# Reshaping a minibinder for a Rhizobium head decoration protein

The surface this binder covers, on a head decoration protein from Rhizobium, is a patch of short strands and neighbouring loops, where small residues and a proline lie among charged side chains. The binder has 80 residues and meets the patch with its first and fourth helices. All structures and binding effects described here are computed, and none is measured.

Target sequence: MAEIIEKNHDEEFLFSEANGTLSRGTRTLEQSTRVYRGGDVVILISGTYVLATKALVDANAAADVSIVVRKIDATTKDKPAALIIRDAEVKAGYLTFGDATVLSDLTAALAKKDIIVLPDAA

Starting binder sequence: SRRRRRRQRRQRRLQDLLQELFELAFDKEYEKAGELSEEIIKELELTEEEAEALRELIEIMKKEESPGFEERADEFVAMV

Here is the predicted structure of the unmutated complex.
Amino acid sequence: MAEIIEKNHDEEFLFSEANGTLSRGTRTLEQSTRVYRGGDVVILISGTYVLATKALVDANAAADVSIVVRKIDATTKDKPAALIIRDAEVKAGYLTFGDATVLSDLTAALAKKDIIVLPDAA
Amino acid sequence: SRRRRRRQRRQRRLQDLLQELFELAFDKEYEKAGELSEEIIKELELTEEEAEALRELIEIMKKEESPGFEERADEFVAMV
């Protein structure tokens, strides 16, 4: 049974997570041209996470993907951020991606970490 | 339950405070990061073991040891 965690706008993508702290990890988000927001799907490239664009996903089929928890402004430099890194259920319609990628490109990679994408309707 | 919601509120507060702390350390504002870490210890009533872990985490960030930092940060959050 999925546990829904009621939070502000930053965590609206999240249906449930393992014990609050087990699904989250602190990671480094690479400097970006726009502010990261909750629900951004990010991909691990050379030690830091960046928005998961189709080019990156296609080139890095085995790469780790995770989801940004809250708004993080990394437009001037890399930033630390809490990411959903495993064991969570998330709302498909609240996820956002880098250029050209779509959810179907990422569902399997998320599922490898037991991050399950579900329809938005509860 | 009341206990589950209280634990969730404490963990949310911890996450908010850690975000501020880690951003200060990333900006190399280590004196401010040290001051905030002591406030976190007091506000969340961390045990001495938890407090020492948090202080050690700040020292790791000063050394700019990114892979070690992530593992230690995750371990700290799980401890609390």

Each design makes two replacements in the binder and is compared with the parent, the best design up to that point.

## Histidine in place of Arg12, alanine in place of Gln19

In the first helix, Arg12 lies against the target's Lys7, a like charge, while Gln19 touches the target's Ile72 and hydrogen-bonds to its Pro80 backbone. What happens when both get shorter?

The design ranks worse. The binder shifts, with His12 hydrogen-bonding to the target's Glu17 and Arg24 and Ala19 resting on its Ala81. The binder's Asp74 loses a hydrogen bond to the target's Thr26 backbone, and the new contacts apparently fail to repay what is lost.

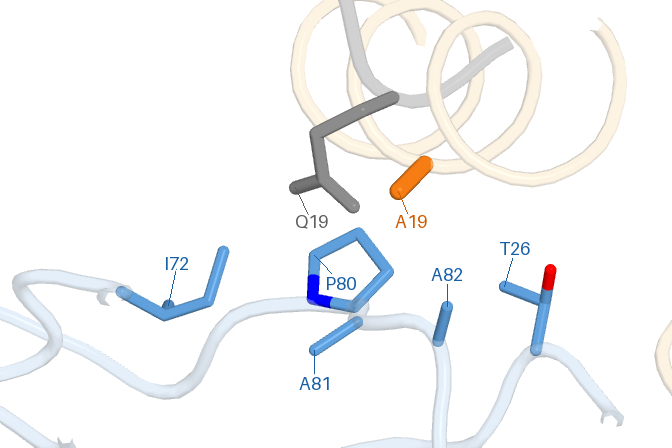
Alanine in place of Gln19 near the target's Ile72, Pro80 and Ala81, with the old side chain gray, the new one orange and target residues blue. Throughout, dashed lines are the polar contacts of just the one model drawn; only those that persist from model to model count as bonds in the text.

## Glutamine in place of Glu23, threonine in place of Ser66

Glu23 lies along the target's Lys79 and Pro80 and forms a salt bridge with the lysine. Ser66, in a loop, has no steady target contact. How does a neutral amide at 23 fare alongside threonine at 66?

It ranks far worse, and no reliable binding arrangement emerges. The loss of the charge facing Lys79 is the likelier cause, though the loop replacement may contribute.

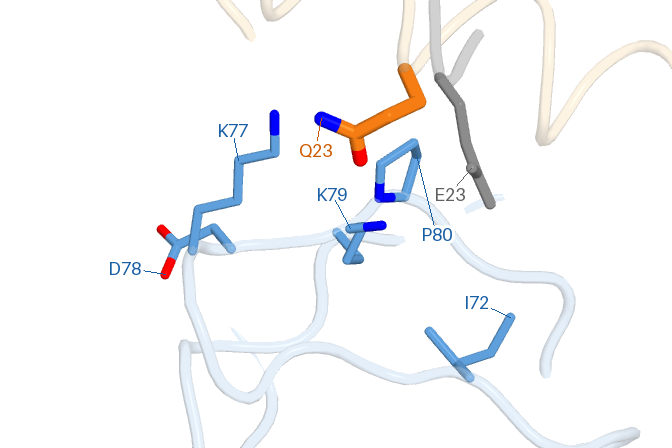
Glutamine in place of Glu23 near the target's Lys77, Lys79 and Pro80.

## Aspartate in place of Arg12, tryptophan in place of Glu70

Arg12 faces the target's Lys7, and Glu70, in the fourth helix, touches its Arg27. What comes of a reversed charge and a large ring?

The ranking hardly moves, so the parent stays. Asp12 finds no steady partner, while Trp70 spreads over the target's Thr26, Arg27 and Pro80 and hydrogen-bonds to its Thr28. Losses elsewhere, including the binder's salt bridge to Lys79, may cancel that gain.

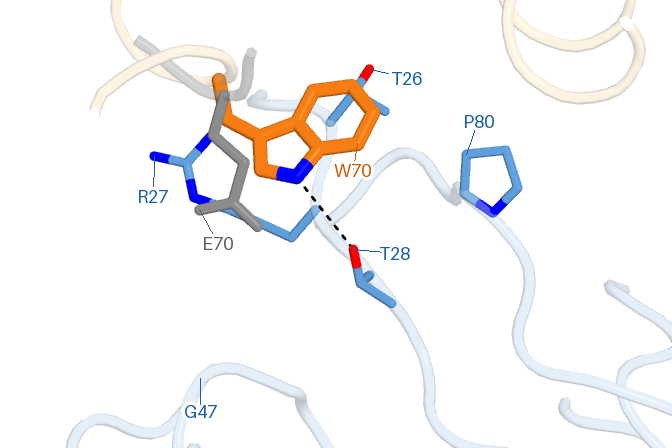
Tryptophan in place of Glu70 near the target's Thr26, Arg27, Thr28 and Pro80.

## Tyrosine in place of Arg12, valine in place of Ala78

Arg12 still sits by the target's Lys7, and Ala78, in the fourth helix, just grazes its Thr21. Do more hydrophobic side chains matter here?

Predicted binding is about the same. Tyr12 only brushes the target's Glu11 and Val78 meets its Leu22, probably too peripheral a contact to count for much.

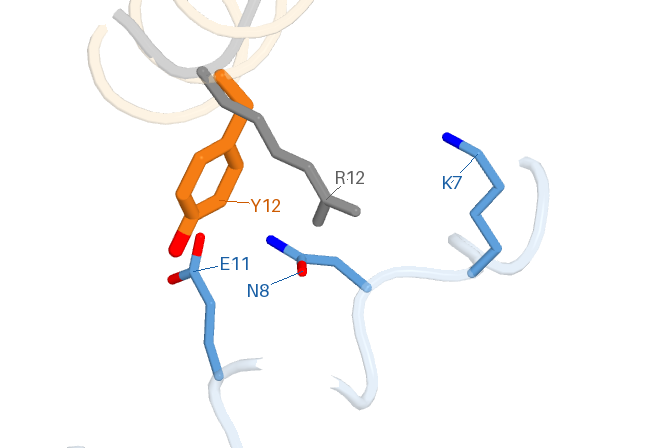
Tyrosine in place of Arg12 near the target's Lys7, Asn8 and Glu11.

## Valine in place of Gln15, alanine in place of Gln19

Gln15 makes only glancing contact with the target's Arg70 and Ala82. One turn along the helix, Gln19 reaches the target's Ile72 and Pro80 backbone. What if both give way to small nonpolar residues?

The pair is predicted to stabilize the complex, and this design becomes the parent. The binder shifts, setting Val15 against the target's Arg24 and Gly25, with a backbone hydrogen bond to Thr26, and Ala19 against its Ala81 and Ala82. The binder's Gln8 gains hydrogen bonds to the backbone of the target's Ala18 and Gly20.

Short side chains plausibly let the helix settle close to the strands. Since Ala19 also appears in a design that ranks worse, its value seems to depend on its partner.

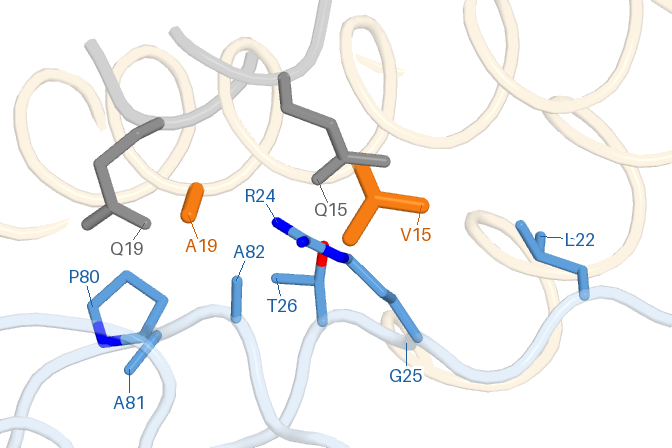
Valine in place of Gln15 and alanine in place of Gln19 near the target's Arg24, Gly25, Thr26, Ala81 and Ala82.

## Glutamate in place of Asp16, phenylalanine in place of Asp74

In the new parent, Asp16 forms salt bridges with the target's Arg24 and Arg70 but also lies near its negative Glu11. Asp74 pairs with the target's Arg27. What follows when one acid lengthens and the other becomes aromatic?

The design ranks far worse and cannot be placed on the target with confidence. Phenylalanine cannot form the salt bridge to Arg27, which makes it the stronger suspect, but the longer acid is not cleared.

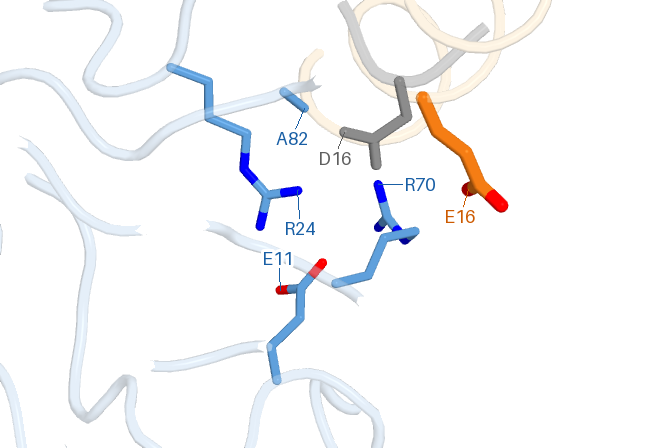
Glutamate in place of Asp16, laid onto the parent's pose, near the target's Glu11, Arg24 and Arg70.

## Methionine in place of Ala19, alanine in place of Phe26

Ala19 nestles against the target's Ala81 and Ala82. Phe26 covers its Asp78, Lys79 and Pro80 and makes a backbone hydrogen bond to its Lys77. How does the helix respond to moving bulk from 26 to 19?

Predicted binding weakens sharply, with no dependable pose. Methionine may crowd a tight spot, while alanine removes a ring that lay against the proline. Either could be enough.

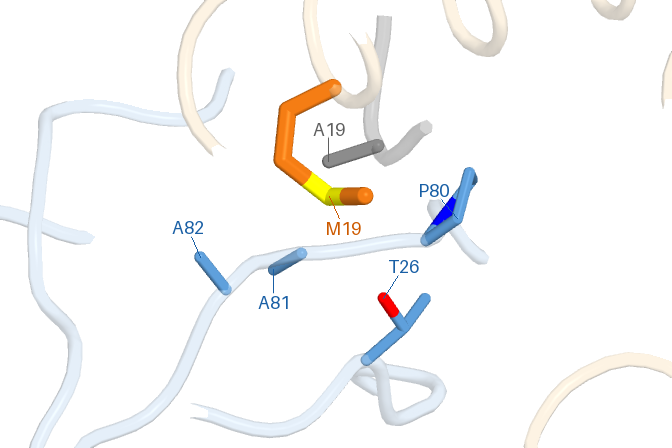
Methionine in place of Ala19 near the target's Pro80, Ala81 and Ala82.

## Leucine in place of Ala19, arginine in place of Phe26

Ala19 again starts against the target's two alanines, and Phe26 over its Asp78 to Pro80. Do leucine and a long, positive side chain behave differently?

This design also ranks far worse and has no trustworthy placement. Leucine may hold the helix away from the strand, and arginine would bring positive charge near the target's lysines. The two effects cannot be separated.

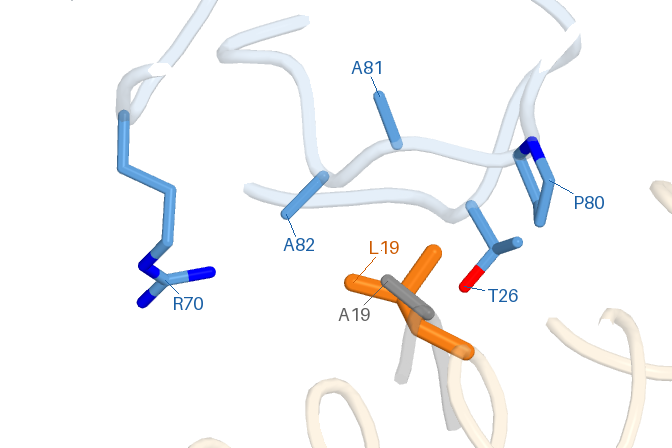
Leucine in place of Ala19 near the target's Thr26, Pro80, Ala81 and Ala82.

## Tyrosine in place of Phe26, glutamate in place of Phe69

Phe26 and the fourth helix's Phe69 both touch the target's Pro80. What is the effect of adding a hydroxyl to one ring and exchanging the other for an acid?

The design ranks about level with the parent, which stays. Tyr26 keeps the proline contact and hydrogen-bonds to the target's Thr28, while Glu69 has no steady contact. Keeping a ring at 26 may be enough to make the ring at 69 dispensable.

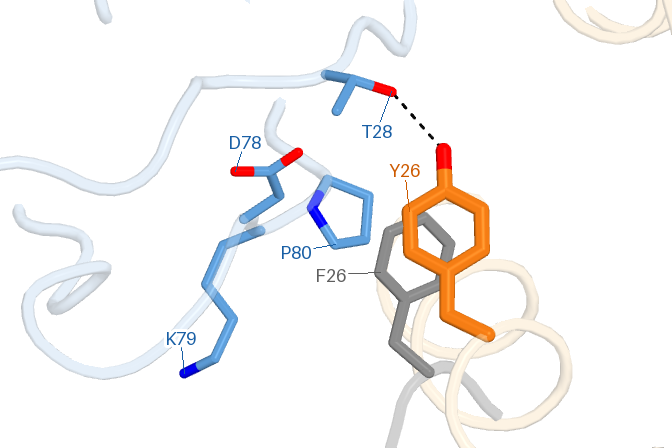
Tyrosine in place of Phe26 near the target's Thr28, Lys79 and Pro80.

## Isoleucine in place of Val15, tryptophan in place of Asp16

Val15 fits against the target's Arg24 and Gly25, and Asp16 pairs with its Arg24 and Arg70. What does extra bulk do at these neighbouring positions?

It is predicted to destabilize the complex greatly, leaving no convincing pose. Crowding is a reasonable guess, since Val15 already lies close to the target's backbone, though tryptophan also gives up the salt bridges.

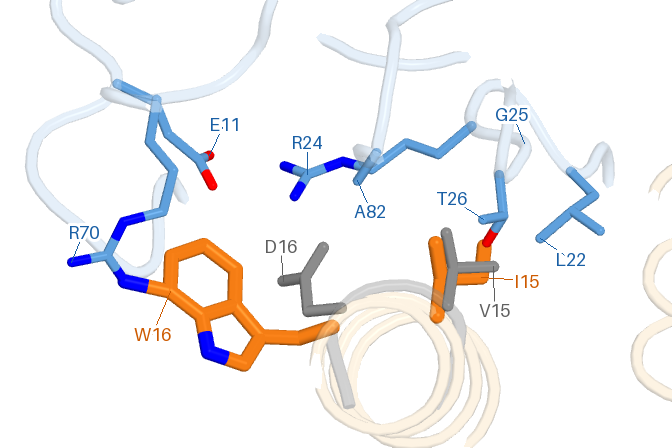
Isoleucine in place of Val15 and tryptophan in place of Asp16 near the target's Arg24, Gly25, Thr26 and Arg70.

## Isoleucine in place of Val15, alanine in place of Glu70

Besides its side-chain contacts, Val15 makes a backbone hydrogen bond to the target's Thr26. Glu70 touches the target's Arg27 and hydrogen-bonds to its Thr28. How does isoleucine fare when paired with a trimmed residue at 70?

The design ranks far worse. Ile15 keeps Arg24 but loses Gly25 and the Thr26 bond, and the binder's Gln8 loses its hydrogen bonds to the target's loop. Ala70 still touches Arg27 but cannot bond to Thr28. A single extra carbon at 15 may pry the helix off the strand, although the loss at 70 could share the blame.

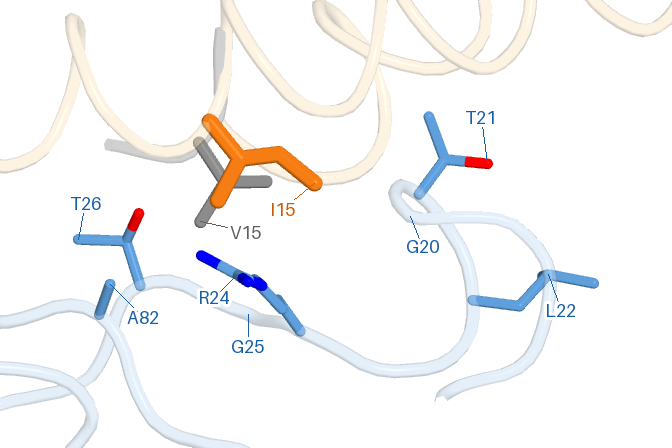
Isoleucine in place of Val15 near the target's Arg24, Gly25 and Thr26.

## Histidine in place of Arg12, isoleucine in place of Asp16

In this parent, Arg12 lies against the target's Glu17 and Arg24, forming a salt bridge with the glutamate. Asp16 sits among the target's Arg24, Arg70 and Glu11. What happens when both charges go?

Binding is predicted to strengthen, and this design becomes the parent. His12 keeps contact with Glu17 and Arg24, and Ile16 leans on Arg70. The binder's Val15 now also touches the target's Thr26, and its Gln8 bonds to the Glu17 backbone.

On a surface of mixed charge, shedding repulsion from Arg24 and Glu11 may outweigh the lost salt bridges. His12 earlier belonged to a design that ranks worse, so its setting seems to matter.

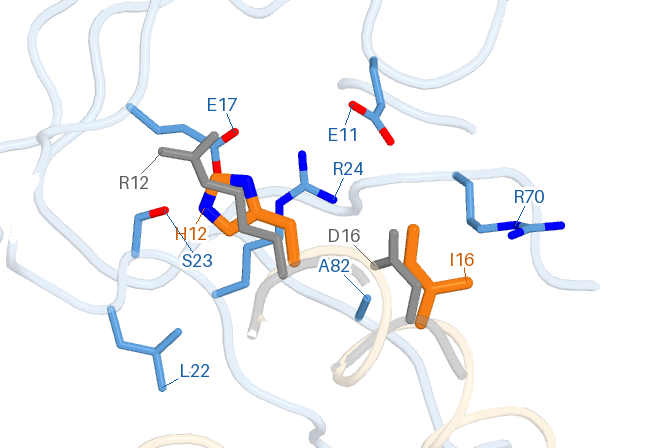
Histidine in place of Arg12 and isoleucine in place of Asp16 near the target's Glu11, Glu17, Arg24 and Arg70.

## Aspartate in place of Ile16, threonine in place of Ala53

Ile16 rests on the target's Arg70, while Ala53, in the third helix, has no steady target contact. What does restoring the acid do alongside threonine at 53?

The ranking is essentially unchanged, and the parent stays. Asp16 regains its salt bridge to Arg70, the binder's His12 loses the target's Glu17, and Thr53 finds no partner. This hints that the previous gain owes more to histidine than to isoleucine.

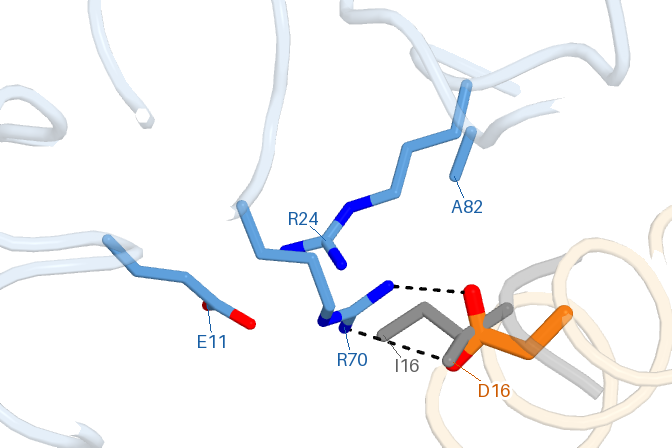
Aspartate in place of Ile16 near the target's Glu11, Arg24 and Arg70.

## Glutamine in place of Leu18, glutamine in place of Glu50

Leu18, in the first helix, only skims the target's Thr26, and Glu50, in the third, makes no lasting target contact. How do amides suit these positions?

They are predicted to weaken binding. Gln18 hydrogen-bonds to Thr26, but the binder's Val15 loses its side-chain contact with that threonine, and Gln50 stays off the interface. The new polar contact may come at the cost of a better nonpolar fit.

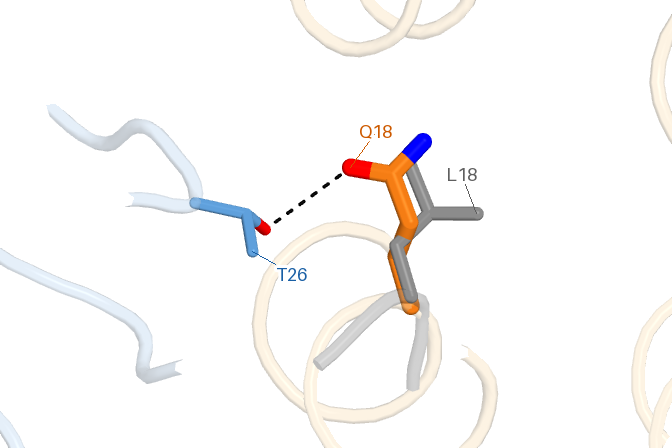
Glutamine in place of Leu18 beside the target's Thr26.

## Glutamine in place of Leu18, methionine in place of Phe26

Leu18 lies at the edge of the target's Thr26, and Phe26 rests on its Pro80. What if the same glutamine comes with a flexible nonpolar chain at 26?

The design ranks far worse. Gln18 again bonds to Thr26 as Val15 loses side-chain contact there, and Met26 still reaches Pro80. The steeper fall suggests that methionine is a poor substitute for a flat ring against proline, though the contacts alone do not show why.

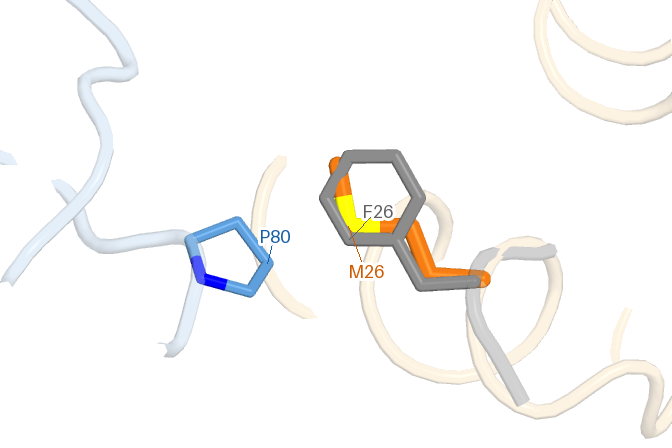
Methionine in place of Phe26 beside the target's Pro80.

## Threonine in place of Ala53, lysine in place of Glu65

Neither Ala53 nor the loop residue Glu65 touches the target steadily. Do replacements this far out register?

Predicted stability stays about the same, and the parent is kept. Thr53 remains without a partner, while Lys65 forms a salt bridge with the target's Asp78. An exposed ion pair at the rim probably adds little, since water competes for both charges.

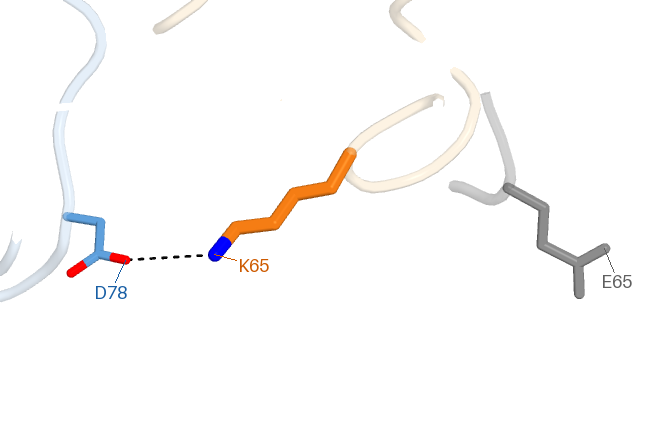
Lysine in place of Glu65 beside the target's Asp78, with the parent laid onto the new pose.

## Arginine in place of His12, tryptophan in place of Asp74

His12 lies against the target's Glu17 and Arg24, and Asp74 forms a salt bridge with its Arg27. What results from bringing back arginine and putting a large ring at 74?

The design ranks far worse, with no reliable bound arrangement. Earlier parents hold a pose with Arg12, so suspicion falls mainly on tryptophan, which, like phenylalanine before it, replaces the acid facing Arg27 with bulk.

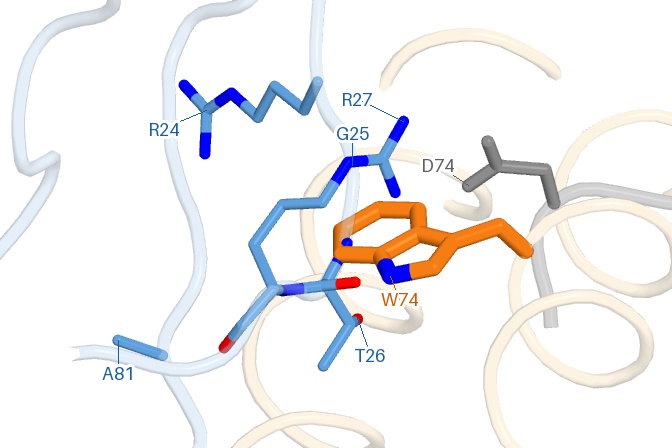
Tryptophan in place of Asp74, laid onto the parent's pose, near the target's Gly25, Thr26 and Arg27.

## Aspartate in place of Ile16, glutamine in place of Glu50

Ile16 touches the target's Arg70, and Glu50 has no steady partner on the target. How does the acid at 16 fare with an amide at 50?

The design ranks about even with the parent, which stays. Asp16 again pairs with Arg70, and Gln50 makes no steady contact. Position 16 seems to accept either residue, and the apparent harmlessness of Gln50 points to Gln18 as the cause of the earlier decline when the two were combined.

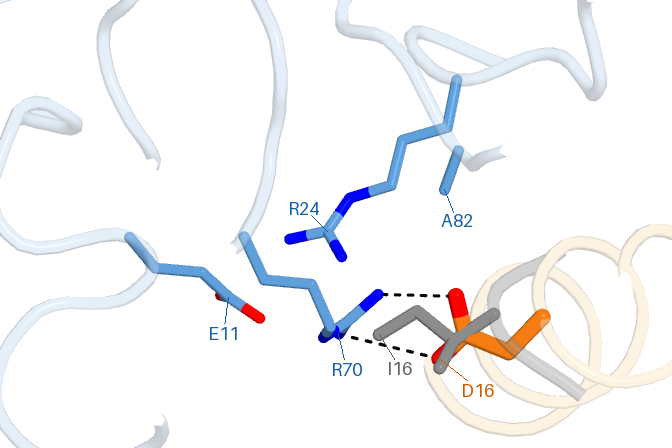
Aspartate in place of Ile16 near the target's Glu11, Arg24, Arg70 and Ala82.

## The best design and what the target favors

The best design carries histidine in place of Arg12, valine in place of Gln15, isoleucine in place of Asp16 and alanine in place of Gln19. It ranks far better than the start, and its interface is predicted with confidence.

Final binder sequence: SRRRRRRQRRQHRLVILLAELFELAFDKEYEKAGELSEEIIKELELTEEEAEALRELIEIMKKEESPGFEERADEFVAMV

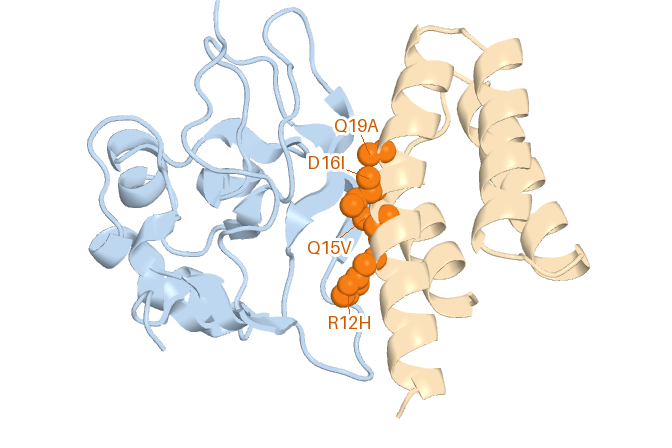
The final complex, with the target pale blue, the binder pale orange and side chains that differ from the start shown as orange spheres.

Because replacements always come in pairs, lessons about single positions remain inferences. The predictions favor a first helix lying close to the target's strands, with compact Val15 over the target's Arg24 to Thr26 and tiny Ala19 against its Ala81. The binder's Phe22 and Phe26 cover the target's Pro80, and tyrosine also appears acceptable at 26. In this pose, histidine suits binder position 12, position 16 takes isoleucine or aspartate, and Gln8 bonds to the target's backbone.

Around that centre, the predictions favor acids facing the target's positive residues: the binder's Glu20 with Arg70, Glu23 with Lys79, Asp27 with Lys77 and Asp74 with Arg27. The binder's Glu70 adds a hydrogen bond to the target's Thr28.

They disfavor designs that enlarge the binder's Val15 or Ala19, put tryptophan at 16 or glutamine at 18, remove the ring at 26, neutralize Glu23 or put an aromatic residue at 74. Extra contacts at the rim bring little predicted benefit compared with a close fit at the centre.